The chemical problem at this site on SpoVG from Brucesealvirus was that greasy and polar groups sat side by side. A helix presented isoleucines and a tyrosine among charged side chains, while two neighbouring strands and their connecting turn offered a mix of hydrophobic surface and exposed backbone. A nanobody covering such a patch had to displace water without leaving polar groups buried and unpaired. Every structure here was modelled, and every verdict on binding was a prediction from that modelled interface, with nothing measured.

The target sequence was: MNITSVRVGIIPNPKNSIVGMATIEIDKCLVLSSMKIVEGKNGLFVSMPSMKGKDKEGKDGYRDVFYFMDKSKIDKLNEVIIAEYIKKSGESMEPVSDGDIPF

The starting nanobody was: EVQLVESGGGVVQPGRSLRLSCAASGFKFAVYYMHWVRQAPGKGLEWIGNIALFGKTNYNPSLKSLVTISRDDSTNTLYLQMNSLRAEDTAIYYCARLYPYPTSGSDWDYWGKGTLVTVSS

The two are predicted to dock like this:
Amino acid sequence: MNITSVRVGIIPNPKNSIVGMATIEIDKCLVLSSMKIVEGKNGLFVSMPSMKGKDKEGKDGYRDVFYFMDKSKIDKLNEVIIAEYIKKSGESMEPVSDGDIPF
Amino acid sequence: EVQLVESGGGVVQPGRSLRLSCAASGFKFAVYYMHWVRQAPGKGLEWIGNIALFGKTNYNPSLKSLVTISRDDSTNTLYLQMNSLRAEDTAIYYCARLYPYPTSGSDWDYWGKGTLVTVSS
């Protein structure tokens, strides 16, 4: 599984812990969109899109639309997306441009 | 294969300064907050502080005037500068990459083996 494209949108002046949005392309054949870049207390992480729904007990809740089961893949995903976030932010990073990012 | 290796510990006299280093490998250092934590003999873990993206630092309020955390993303190195050392600063000092949320699960936390600092007259 290879991430073949990464697109990040910066939320200017964020009102909550969500600081960006991300889309990736996997193996030039799958696009995963609507991921959120979230600032937690101990670091940034990438949150999967979720849907309102009910669980087996009928309680209201949220479930990820998709998720990655392999911890090493989750780490690589986060690193790729957060690296692009840092580059787009432009505050402490040297300029490196790798592509076109339509949202 | 995440590895964190602290160095710079040793025996120092009270009132002196000391700079600790943490060499990181096996991950993209620049995208993570990095933390310093210490454990005095017979005591629990005490969080010293972290350094976030873009150089932002956060410190334990009780230690804020005594420590400075910095990082060099080009060498994957985390630093802890400690000033005006006291006997109570005697501890094992750890660098850590912690999961973004405080959790009871430690499977996502990575720790170095620590470096001993002994402050003794």
């Amino acid at each position: 599984m290879n991430i073949t494209s990464v697109r990040v949108g910066i939320i200017p002046n964020p009102k909550n812990s969500i600081v960006g949005m991300a889309t990736i392309e996997i193996d030039k054949c799958l696009v995963l969109s609507s991921m959120k870049i979230v600032e937690g207390k101990n670091g940034l992480f990438v949150s999967m899109p979720s849907m309102k729904g009910k669980d087996k007990e009928g309680k209201d809740g949220y479930r990820d639309v998709f998720y990655f089961m392999d911890k090493s893949k989750i780490d690589k995903l986060n690193e790729v997306i957060i690296a692009e976030y840092i580059k787009k932010s432009g505050e402490s990073m040297e300029p490196v441009s790798d592509g076109d990012i339509p949202f | 294969e995440v590895q964190l290796v602290e160095s710079g510990g040793g025996v120092v006299q009270p009132g002196r300064s000391l700079r600790l280093s943490c060499a990181a490998s096996g991950f993209k250092f620049a995208v993570y907050y990095m933390h310093w934590v210490r454990q005095a003999p017979g005591k629990g873990l005490e969080w010293i502080g972290n350094i976030a993206l873009f150089g932002k630092t956060n410190y334990n309020p009780s230690l804020k005037s005594l420590v400075t955390i910095s990082r060099d993303d080009s060498t994957n190195t985390l630093y802890l500068q400690m000033n005006s050392l006291r006997a109570e600063d005697t501890a094992i000092y750890y660098c850590a990459r912690l999961y973004p949320y405080p959790t009871s699960g430690s499977d996502w936390d990575y720790w170095g083996k620590g470096t001993l600092v002994t402050v003794s007259s």

Numbering ran sequentially along each chain, without an antibody scheme. Initially, the binder's V31 and Y32 in CDR1 and L53 and F54 in CDR2 lay against the helix. Its Y33 and H35 faced the turn, and CDR3 spanned the turn, a strand and the helix's beginning. Each candidate was built on the running best and compared with it.

The L53V and P102S substitutions were predicted to leave affinity about unchanged, so the starting design stayed. The shorter valine in CDR2 still reached target L44 and I86, which may explain the tolerance. In CDR3, proline had rested against target K41, whereas serine only grazed K41 and N42.

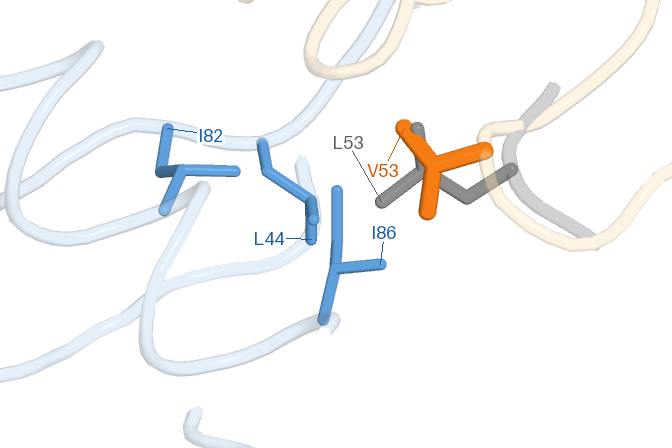
L53V beside target L44, I82 and I86, with the old side chain gray, the new one orange and target residues blue. In every panel, a dashed line is a polar contact in that particular model; some don't hold up in repeat predictions, and the text doesn't count them.

For this binder, G105R with W108Y helped predicted binding greatly, and both were carried forward. Neither residue at CDR3 position 105 held a steady contact, while Y108 kept tryptophan's contact with target K71 but lost I74. Elsewhere, binder H35 and Y101 gained hydrogen bonds to the target backbone at N42 and V46, respectively, and binder L53 reached target Y85, although binder Y110 lost its bond to K71. The benefit may have come from a better overall seating.

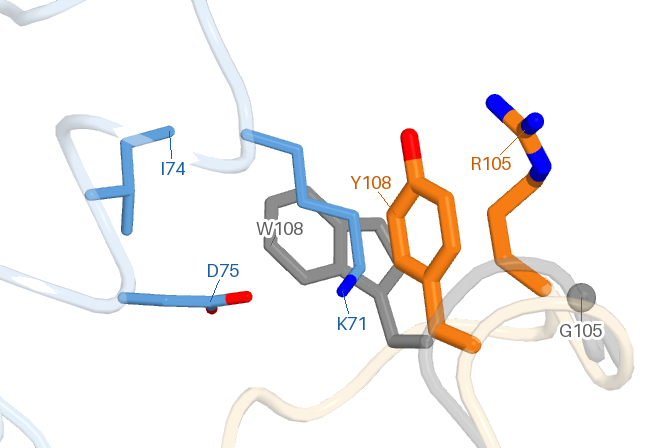
W108Y and G105R with target K71, I74 and D75.

The Y32P and P102V variant's predicted affinity sank far below the running best. Binder Y32 had hydrogen-bonded to target E79, and binder P102 had lain against target F45. The variant could not be placed reliably, so its contacts were unknown. Proline lacks tyrosine's hydroxyl and restricts the backbone, making it a plausible culprit.

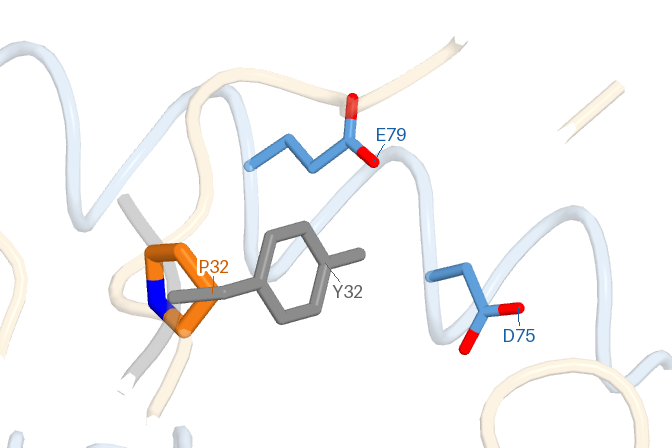
Y32P, overlaid on the earlier design's pose, with target D75 and E79.

The V31N and Y101F substitutions severely compromised computed affinity and left no trustworthy pose. Binder V31 had nestled among target E79, I82, A83 and I86. Binder Y101 had covered target F45, V46, I74 and N78, hydrogen-bonding to N78 and the V46 backbone. Deleting its hydroxyl probably sacrificed polar bonding, though asparagine may also have suited the largely greasy helix patch poorly.

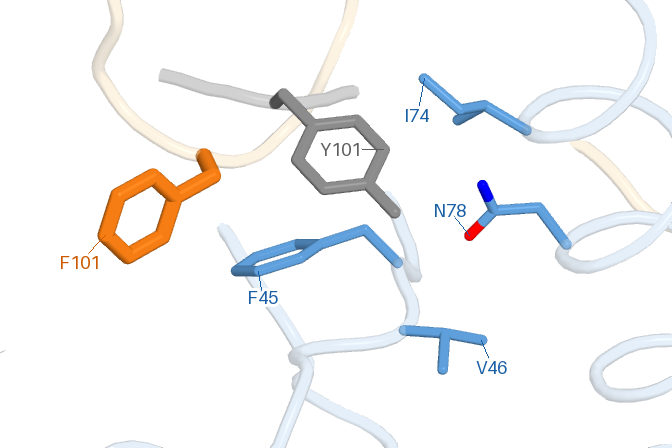
Y101F with target F45, V46, I74 and N78.

For this binder, Y99G, P100S and Y108Q together hindered predicted binding. In CDR3, G99 traded tyrosine's glancing contacts for a backbone hydrogen bond to target N42. S100 kept proline's contacts with target G43 and F45 and bonded to the L44 backbone, while binder R105 gained a salt bridge to target D64. However, Q108 let go of target K71, and binder F54 left target Y85. Lost packing and a floppier loop may have outweighed the new bonds.

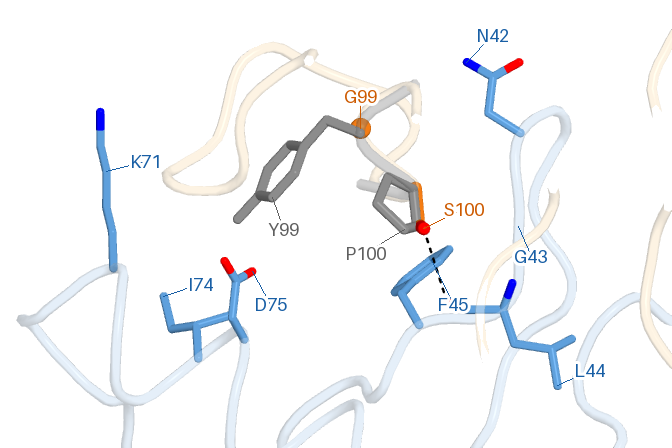
P100S and Y99G with target N42, G43, L44, F45, K71, I74 and D75.

The Y33F, L98V and Y99V variant's modelled affinity fell far below the running best. F33 remained against the turn but lacked the hydroxyl that had bonded to target E39. V98 still touched target N42, and V99 only brushed it. Binder H35 lost N42 entirely and binder L53 lost target Y85, suggesting that the fit had loosened beyond the substituted positions.

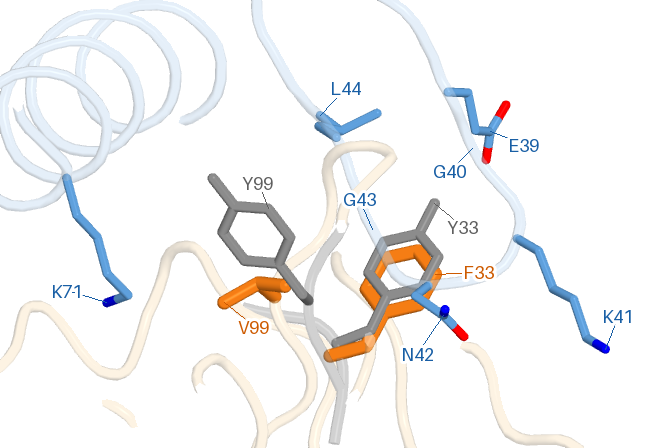
Y33F and Y99V with target E39 through L44 and K71.

The V31I, Y32A and Y108F substitutions sharply reduced predicted affinity, and no dependable pose emerged. Alanine could not reproduce binder Y32's hydrogen bond to target E79. Isoleucine also added bulk where valine had met the helix, and phenylalanine removed a hydroxyl from the residue contacting target K71, so the blame could not be divided.

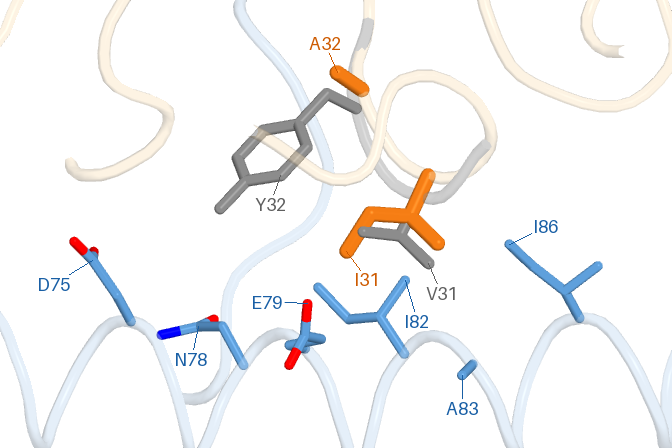
V31I and Y32A with target D75, N78, E79, I82, A83 and I86.

For this binder, F54S with Y110W greatly hindered computed binding. The F54 ring in CDR2 had covered target Y85, I86 and S89, whereas Y110 in CDR3 had only skimmed target K71. The new pose was too uncertain to read, but replacing a broad hydrophobic contact with a small polar group seemed the likelier cause.

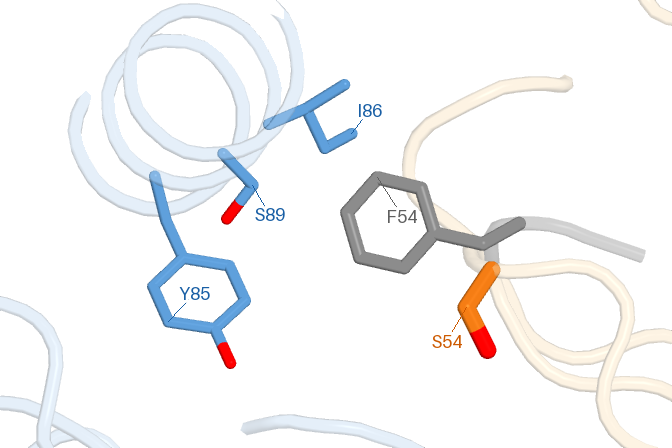
F54S with target Y85, I86 and S89.

The Y99A and Y101G variant's expected affinity dropped far below the running best, without a credible pose. Binder Y99 had made only light contacts, but Y101 had bridged the target's strand and helix through packing and hydrogen bonds. Stripping both rings probably removed that bridge and left CDR3 less able to hold its shape.

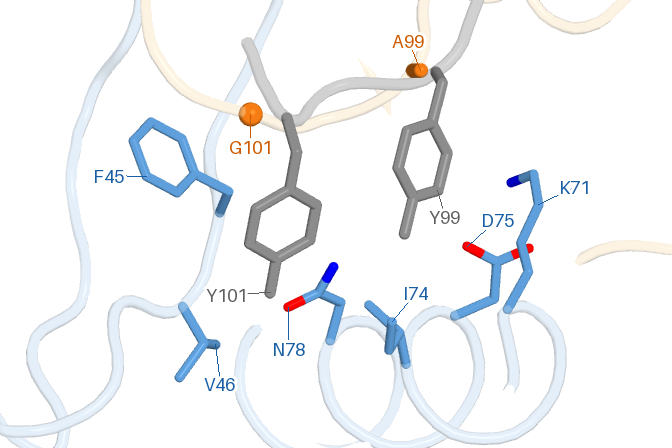
Y101G and Y99A with target F45, V46, K71, I74, D75 and N78.

The N50S and Y99R substitutions compromised predicted affinity. In CDR2, S50 lost asparagine's faint contact with target K41. R99 bonded to target N42 through its backbone, but its charge found no steady partner. Although binder P100 gained a backbone bond to target K41, binder D107 approached the like-charged target D75, H35 lost its bond to target N42, and F54 left target Y85. These indirect changes may have accounted for the decline.

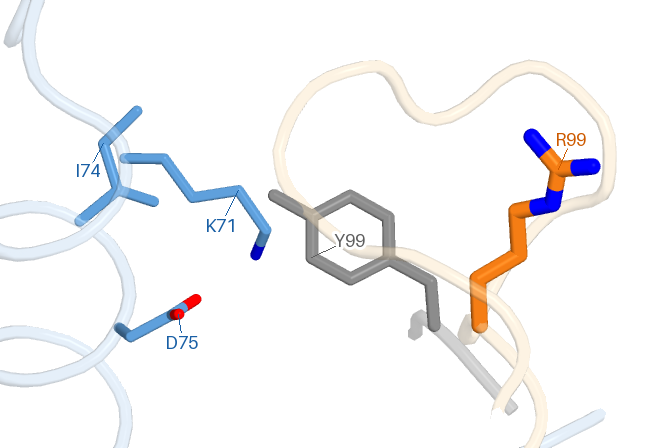
Y99R with target K71, I74 and D75.

For this binder, K28T, L53V and Y101G hindered modelled binding. T28 in CDR1 gave up target A83 but hydrogen-bonded to E79, V53 lost target Y85, and binder Y110 regained its bond to target K71. Glycine reduced the whole network of binder Y101 to a slight touch on target F45. That was probably the main cost, since L53V had been tolerated earlier.

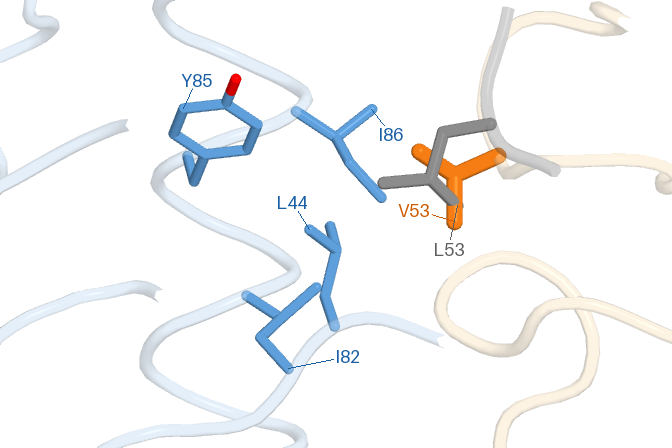
L53V with target L44, I82, Y85 and I86.

The Y33N and F54Y variant's predicted affinity sank far below the running best. The short N33 lost tyrosine's bond to target E39 and scarcely reached N42. Y54 hydrogen-bonded to target S89 but surrendered phenylalanine's packing. Binder H35 and L53 also lost target N42 and Y85, respectively. Salt bridges from binder R97 to target D75 and binder D109 to target K71 apparently could not compensate, particularly with D109 also near D75.

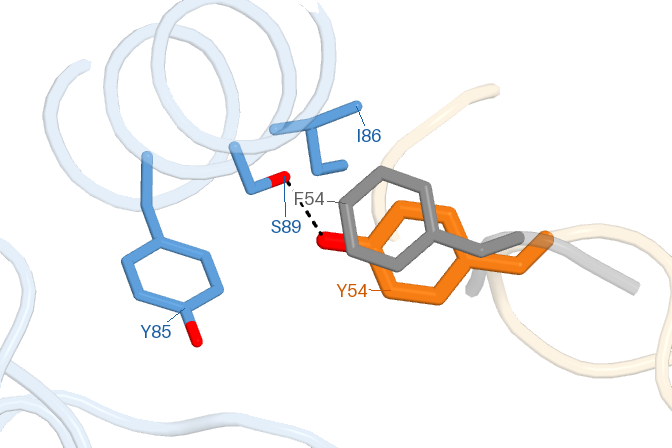
F54Y with target Y85, I86 and S89.

The A30R, V31T and L53V substitutions boosted predicted affinity, and all three entered the running best. R30 in CDR1, like alanine, merely grazed target I86. T31, similar in shape to valine but polar, kept target E79, I82 and A83 while losing I86. V53 kept target L44 and I86 while losing Y85. A salt bridge gained between binder R97 and target D75 may have contributed, but the local contacts did not explain the improvement.

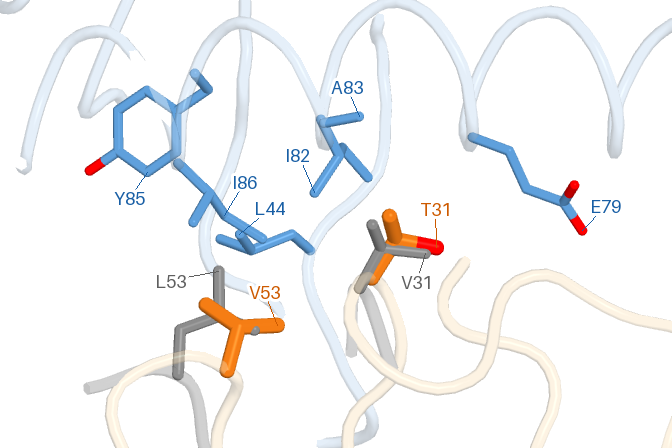
V31T and L53V with target L44, E79, I82, A83, Y85 and I86.

For this binder, K28T, T31V and S106Y greatly hindered computed binding. Locally, much looked attractive: T28 exchanged contact with target A83 for a bond to E79, V31 recovered target I86, and Y106, replacing a disengaged serine, lay against target F68 and I74 and bonded to the F68 backbone. However, binder Y101 lost its packing against target V46 and N78 and its bond to N78. The added CDR3 ring may have displaced a more valuable one.

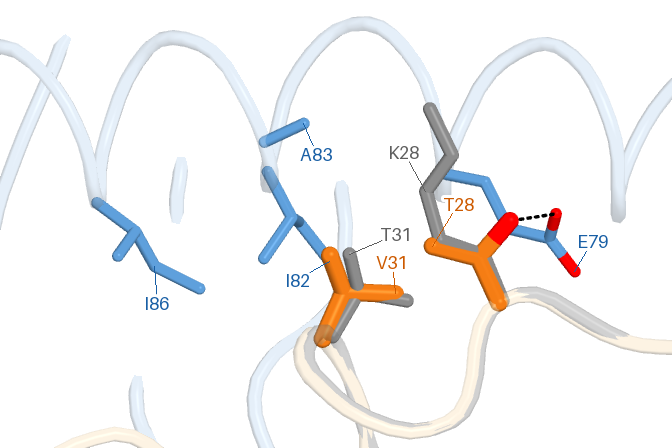
T31V and K28T with target E79, I82, A83 and I86.

The K28I and A52S variant's predicted affinity rose above the running best, and both substitutions were kept. I28 retained lysine's contact with target E79 but not A83, while position 52 in CDR2 had no steady contact before or after. Binder Y33 gained packing against target E39, and binder V53 lost target L44. A subtle repositioning was possible, but the contacts offered no clear explanation.

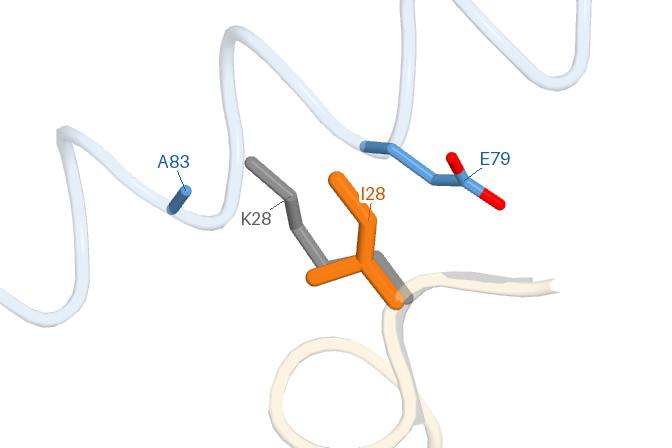
K28I with target E79 and A83.

The F54E and Y101K substitutions severely compromised modelled affinity. E54 kept only a trace of phenylalanine's helix contact, at target Y85. K101 still lay against target F45 but lost V46, I74 and N78, including the hydrogen bonds. Charged groups are costly to strip of water, and these probably made poor replacements for rings on partly hydrophobic surfaces.

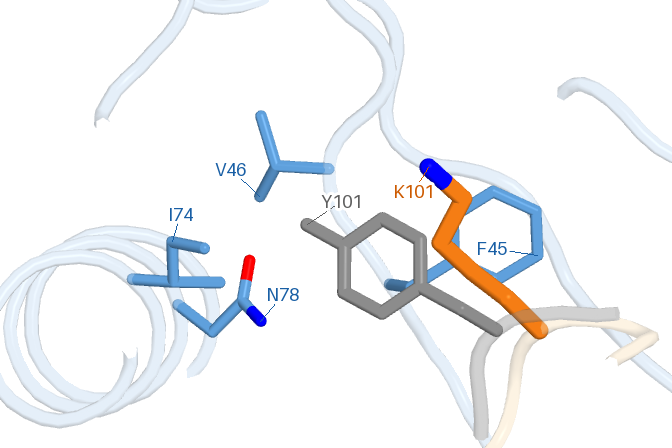
Y101K with target F45, V46, I74 and N78.

For this binder, I28Y with Y32N hindered predicted binding. Y28 touched target E79 as isoleucine had, but N32 lost both the packing and the hydrogen bond to that glutamate, probably because it was too short. Binder R97 also lost its salt bridge to target D75, and binder Y99 slipped off target K71.

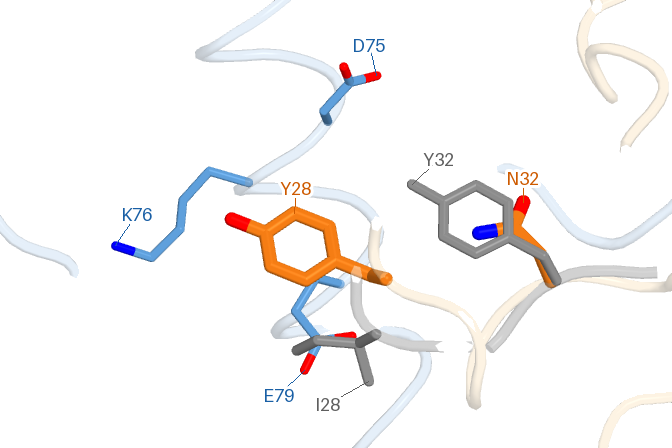
I28Y and Y32N with target D75, K76 and E79.

The F27L and H35F variant's computed affinity stayed about level with the running best, so neither substitution was kept. Position 27 in CDR1 still only brushed target E79, and F35 stayed against target N42 without histidine's hydrogen bond. Binder R97 lost both its bridge to target D75 and its proximity to the like-charged K71, and binder Y33 lost packing against target E39. New hydrogen bonds from the binder's I28 backbone to target E79 and its Y99 to target D75 may have balanced the losses.

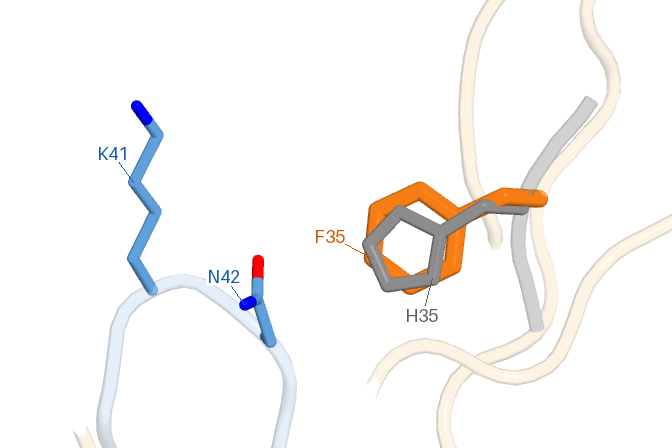
H35F with target K41 and N42.

The overall best carried K28I, A30R, V31T, A52S, L53V, G105R and W108Y. It had a confidently modelled interface and was predicted to bind far better than the start.

Its sequence was: EVQLVESGGGVVQPGRSLRLSCAASGFIFRTYYMHWVRQAPGKGLEWIGNISVFGKTNYNPSLKSLVTISRDDSTNTLYLQMNSLRAEDTAIYYCARLYPYPTSRSDYDYWGKGTLVTVSS

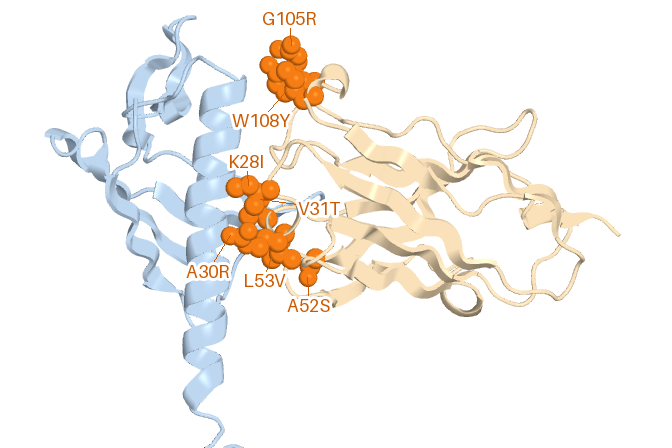
The whole final complex, with the target pale blue, the binder pale orange and side chains differing from the start as orange spheres.

Because substitutions always came in groups, the lessons for single positions remained inferences. The predictions most consistently favored aromatic anchors on the binder: Y32 bonding to target E79, Y33 bonding to target E39 beside the turn, F54 covering target Y85, I86 and S89, and Y101 linking target F45 and V46 to I74 and N78. They also favored keeping Y99 and P100 in CDR3, with Y108 against target K71.

Binder position 31 accommodated a small branched residue, valine or threonine, position 53 took leucine or valine, and position 35 tolerated histidine or phenylalanine. The predictions argued against shrinking or charging the anchors, removing their hydroxyls, or adding bulk that might dislodge them. New hydrogen bonds and salt bridges elsewhere did not rescue predicted binding when an anchor was replaced.